The target is a bacterial hydroxylase with this sequence: MKKSIQVNYLEIITPNVDQVCTSYSETLQVSFSEAIAELGGARTAALNSGDTLGIRTPMHDAEEPTTRPYYLVDDIKITVSEAENSGAQVLVPPMKTSHRSQCAIVSFDSIQNGFWQV

The starting binder is a nanobody, numbered sequentially along its chain: QWQLVESGGGLVQAGGSLRLSCTASGFIFTDYSMGWYRQTAGNEREWVAFIMTDGNTSYADSVKGRFTISRDNAKNTVYLQMNSLKPEDTAVYYCAAVRMFILAYYRYWGQGTPVTVSS

All structures and changes in binding described here are computed predictions, not laboratory measurements.

The first trial makes the replacement Leu103Gly in CDR3, and the binder likely ranks far below its parent, the starting design, in predicted binding. Leu103 rests against the target's Tyr9, Leu39, Tyr70 and Trp116. Glycine has no side chain to offer this largely aromatic pocket, which probably explains the loss, although the variant cannot be placed reliably on the target. The parent is unchanged.

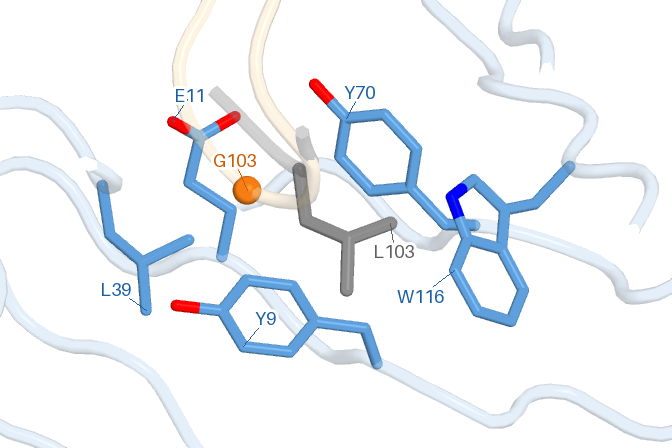
Leu103Gly beside target Tyr9, Leu39, Tyr70 and Trp116, with the old side chain in gray, the new residue in orange and target residues in blue. Here and below, any dashes link polar atoms that lie close in one sampled model; the description keeps to bonds found in a majority of the models.

Predicted binding improves with Phe101Leu, also in CDR3. Phenylalanine lies against target Glu38, Leu39, Gly40 and Met59, whereas leucine only grazes this area. Binder Arg99 now reaches target Met59, and the backbone of binder Tyr105 gains a hydrogen bond to target Glu11, while hydrogen bonds to target Glu38 and Ser107 are lost. The smaller side chain may let the loop settle more comfortably. This variant becomes the parent.

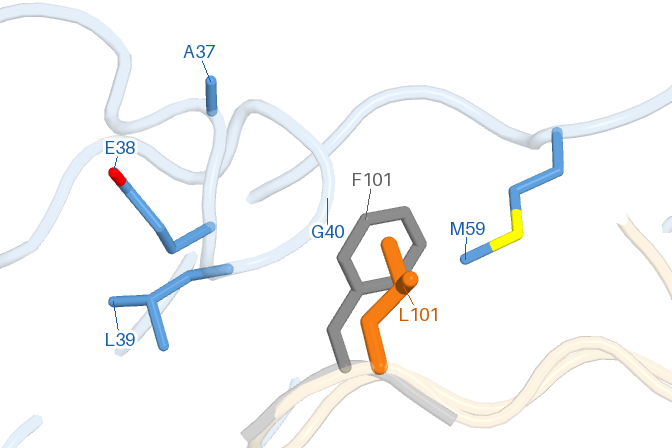
Phe101Leu beside target Glu38, Leu39, Gly40 and Met59.

The Arg107Ile variant's modelled affinity probably rises above the parent's. This CDR3 arginine only brushes target Leu91 and Gln112, and isoleucine makes no lasting contact, so the benefit seems indirect. Framework Glu44 recovers its hydrogen bond to target Ser107, while binder Phe50 loses contact with target Val92. Ile107 is carried forward with Leu101.

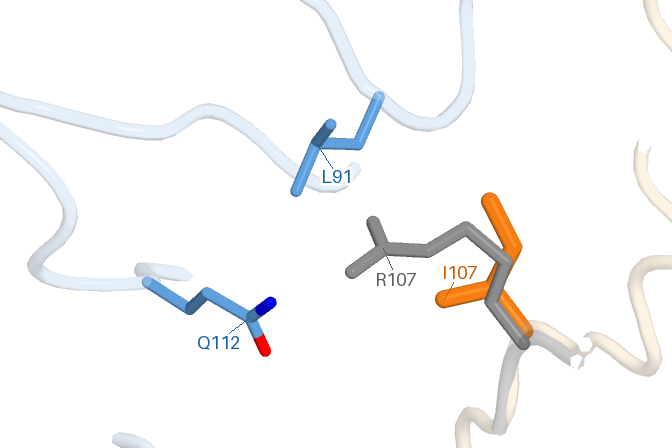
Arg107Ile beside target Leu91 and Gln112.

If the binder takes both Ser33Gly in CDR1 and Tyr106Leu in CDR3, it is expected to bind less strongly. Glycine gives up a faint contact with target Met95. Leucine keeps the tyrosine's contacts with target Met59 and Glu63 but loses His60, and binder Arg99 parts from Met59. A purely nonpolar side chain may suit this partly polar loop poorly, but the two effects cannot be separated. Neither replacement is kept.

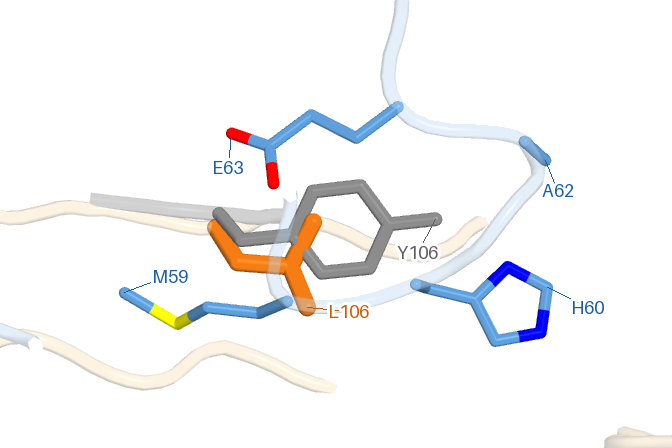
Tyr106Leu beside target Met59, His60, Ala62 and Glu63.

With Met52Tyr in CDR2 and Leu103Gly together, the binder likely ranks below the parent in computed binding. Tyr52 preserves the contact with target Met95 and adds a hydrogen bond to the backbone of target Pro94. Gly103 merely skims target Tyr9, Glu11 and Tyr70. Given the first trial, the emptied pocket is the likelier cause, and the tyrosine's own effect is unknown. Both are dropped.

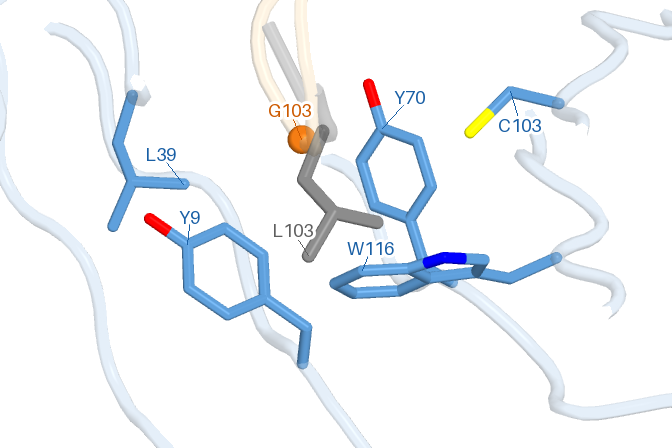
Leu103Gly beside target Tyr9, Leu39, Tyr70 and Trp116.

Binding with Tyr106Arg is predicted to worsen sharply. The tyrosine covers target Met59, His60 and Glu63. Arginine could in principle pair with that glutamate, but the variant has no dependable bound arrangement, so its contacts cannot explain the loss. The parent keeps Tyr106.

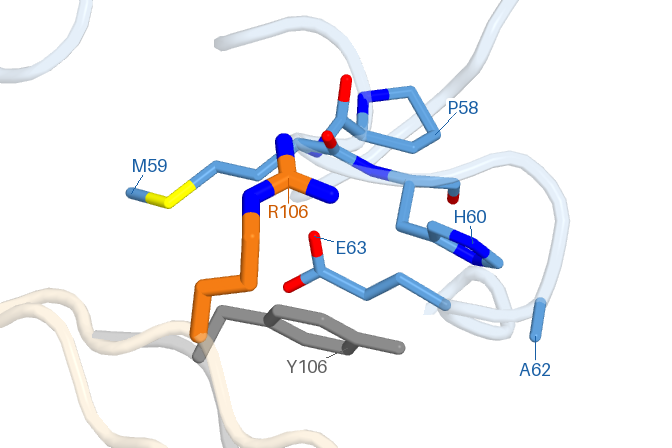
Tyr106Arg, overlaid on the parent's pose, beside target Met59, His60 and Glu63.

The Leu103Thr variant's predicted affinity probably sinks far below the parent's. Threonine still meets target Tyr9 and Tyr70, and its backbone forms a hydrogen bond to Tyr70, but it does not reach Leu39 or Trp116. The new bond apparently cannot make up for a shorter, more polar side chain in a hydrophobic pocket. The replacement is not kept.

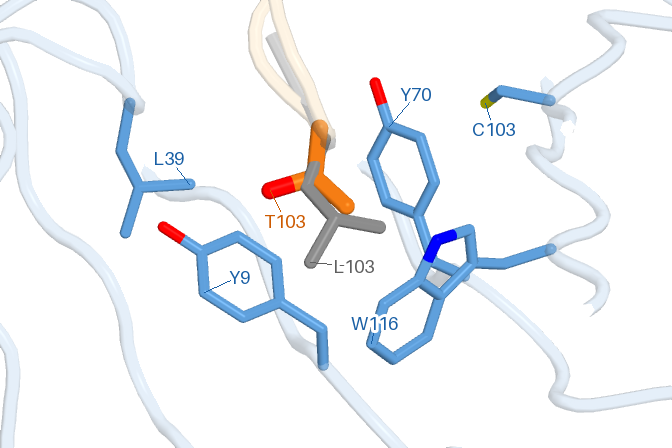
Leu103Thr beside target Tyr9, Leu39, Tyr70 and Trp116.

If CDR3 is edited by Tyr105Glu, the binder is expected to bind much less strongly. Tyr105 lies against target Arg68, Val92 and Ile105, while its backbone forms hydrogen bonds to target Glu11 and Arg56. No trustworthy complex emerges for the glutamate. Despite the nearby arginines, it probably covers the nonpolar surface poorly and may be repelled by Glu11. Tyr105 stays.

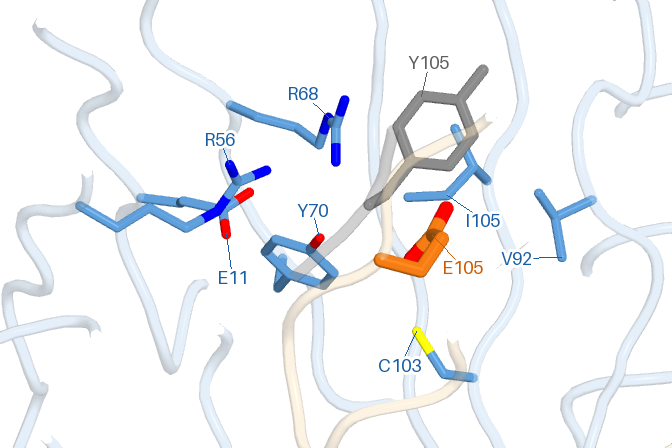
Tyr105Glu beside target Glu11, Arg56, Arg68, Val92 and Ile105.

With Ile102Tyr in CDR3, the binder likely ranks alongside the parent in predicted binding. Both residues touch target Leu39. Tyrosine exchanges contacts with target Thr97 and Ser98 for Ser101 and Trp116, and makes a main-chain hydrogen bond with target Glu38. The gains and losses seem to cancel, and the parent retains Ile102.

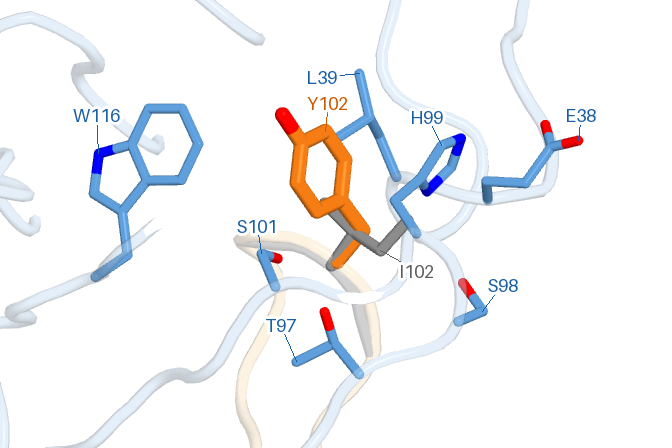
Ile102Tyr beside target Glu38, Leu39, Thr97, Ser98, Ser101 and Trp116.

Modelled binding worsens greatly with Leu103Ile. Isoleucine keeps target Tyr9, Tyr70 and Trp116 but loses Leu39, which binder Ala104 picks up. So small a change in contacts hardly explains the size of the drop. Isoleucine and threonine both branch next to the backbone, which suggests that this shape fits poorly whatever its polarity. The parent stands.

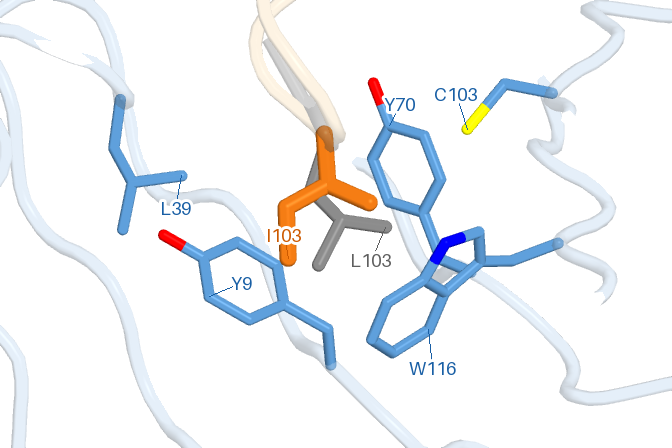
Leu103Ile beside target Tyr9, Leu39, Tyr70 and Trp116.

The Leu101Ile variant's computed affinity probably stays level with the parent's. Like leucine, isoleucine sits loosely among target Glu38, Gly40, Met59, Thr97 and Cys103, and it adds a light touch on Leu39. This loose fit may be why the same swap matters so much less here than at binder position 103. Leu101 is retained.

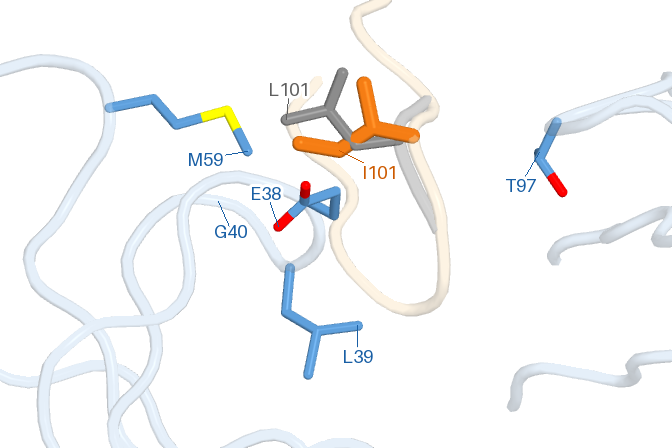
Leu101Ile beside target Glu38, Leu39, Gly40, Met59 and Thr97.

If the replacement is Leu101Asn, the binder is predicted to hold the target less strongly. Asparagine makes similarly light contacts, adding target Ala37 and dropping Cys103, while binder Met100 loses target Val92. Since asparagine is close to leucine in size, polarity is the probable cost, and the position seems to prefer a medium aliphatic side chain. The parent is unchanged.

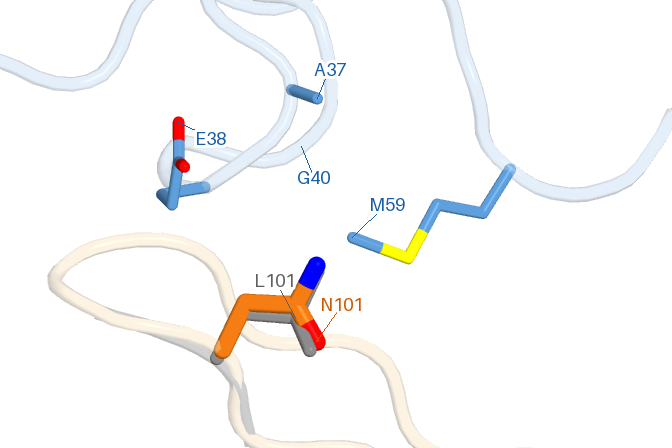
Leu101Asn beside target Ala37, Glu38, Gly40 and Met59.

With Leu103Tyr and Tyr106Thr together, the binder likely ranks above the parent in predicted binding. Tyr103 loses target Leu39 but keeps Tyr9, Tyr70 and Trp116 and adds a hydrogen bond to target Asn8, a plausible match of a hydroxyl-bearing ring to an aromatic pocket with a polar edge. Thr106 stays against target Met59 and His60 and forms hydrogen bonds to His60 and Glu63 that the tyrosine lacked. The backbone of binder Ile107 also bonds to His60. Neither replacement is tested alone, so the gain belongs to the pair, and both enter the parent.

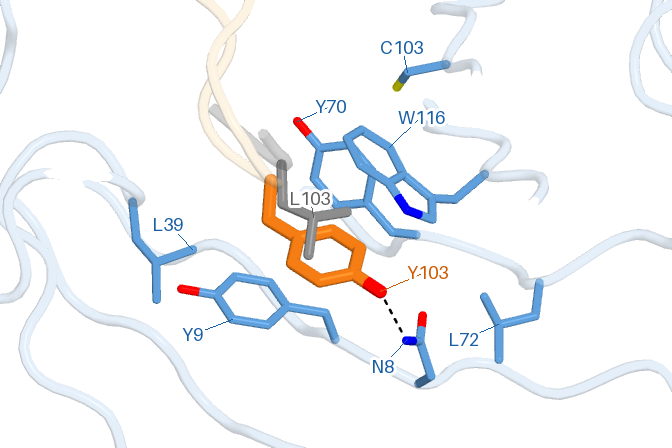
Leu103Tyr beside target Asn8, Tyr9, Leu39, Tyr70 and Trp116.

Predicted binding falls steeply with Tyr108Ser, at the end of CDR3. The tyrosine leans on target His60 and Ala62, whereas serine offers only a hydrogen bond to His60. The backbone of binder Tyr105 also loses its bond to target Glu11. The ring's broad surface probably provides support that a small polar group cannot. Tyr108 stays.

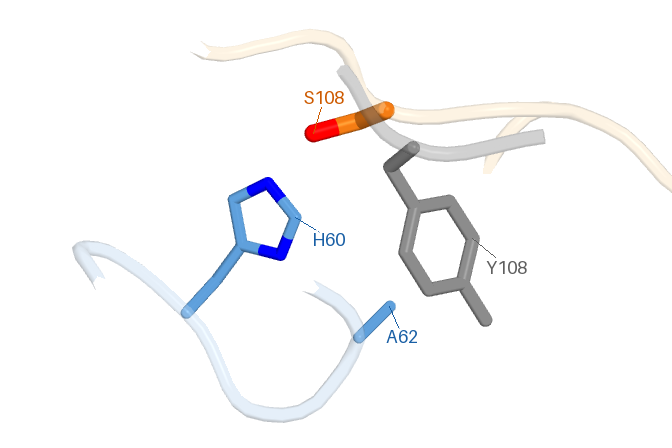
Tyr108Ser beside target His60 and Ala62.

The Tyr103Trp variant's modelled affinity probably matches the parent's. Tryptophan gives up the hydrogen bond to target Asn8 but reaches Leu39 while keeping Tyr9, Tyr70 and Trp116. Binder Ile102 loses Leu39 and its main-chain bond with target Glu38. The pocket appears to accept either ring, so the Asn8 bond looks dispensable. The parent keeps Tyr103.

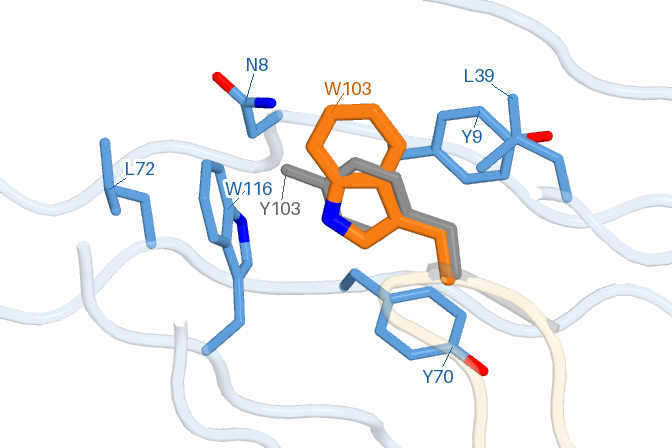
Tyr103Trp beside target Asn8, Tyr9, Leu39, Tyr70 and Trp116.

If CDR2 is edited by Met52Leu, the binder is expected to bind about as strongly. Either side chain rests on target Met95, suggesting that a nonpolar residue of similar size is enough. Binder Ile102 loses contact with target Trp116 at no evident cost. Met52 is retained.

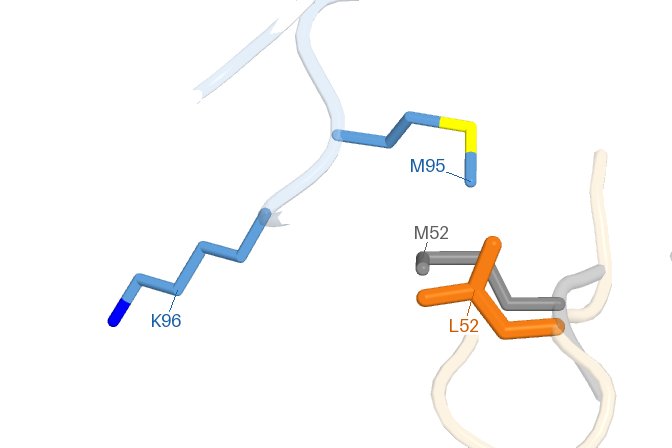
Met52Leu beside target Met95 and Lys96.

The best design of the series carries Phe101Leu, Leu103Tyr, Tyr106Thr and Arg107Ile. It is predicted to bind far better than the starting design, and its interface is modelled with confidence.

Its sequence is: QWQLVESGGGLVQAGGSLRLSCTASGFIFTDYSMGWYRQTAGNEREWVAFIMTDGNTSYADSVKGRFTISRDNAKNTVYLQMNSLKPEDTAVYYCAAVRMLIYAYTIYWGQGTPVTVSS

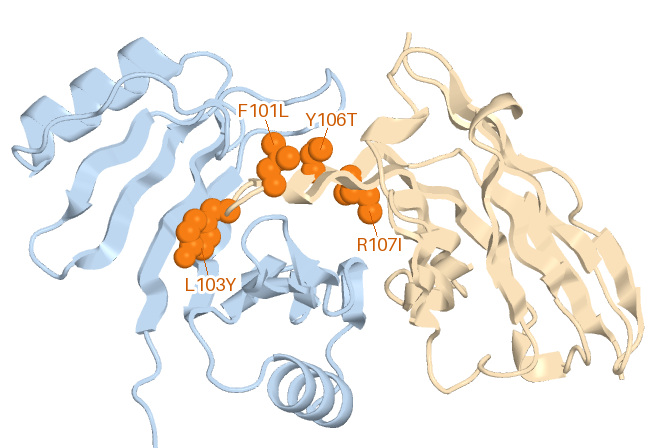
The whole final complex, with the target in pale blue, the binder in pale orange and the side chains that differ from the start as orange spheres.

The predictions favor a binder whose CDR3 carries most of the interface. At binder position 103, they favor leucine, tyrosine or tryptophan to fill the pocket of target Tyr9, Tyr70 and Trp116. They favor tyrosine at 105, against target Arg68, Val92 and Ile105, and at 108, against target His60 and Ala62. Threonine at 106, hydrogen bonded to target His60 and Glu63, does well alongside an aromatic residue at 103. Binder position 101 does best with leucine or isoleucine, and 107 prefers isoleucine to arginine. There is some freedom at 102 (isoleucine or tyrosine) and 52 (methionine or leucine). Binder Trp2, Tyr37, Glu44, Trp47, Phe50, Ser58 and Met100 also contact the target, but their preferences are untested.

The predictions disfavor glycine, threonine or isoleucine at binder position 103, phenylalanine or asparagine at 101, glutamate at 105, arginine at 106 and serine at 108. On this target, neither an added hydrogen bond nor a nearby opposite charge is by itself a reason to expect tighter binding when a well-fitted side chain is given up for it.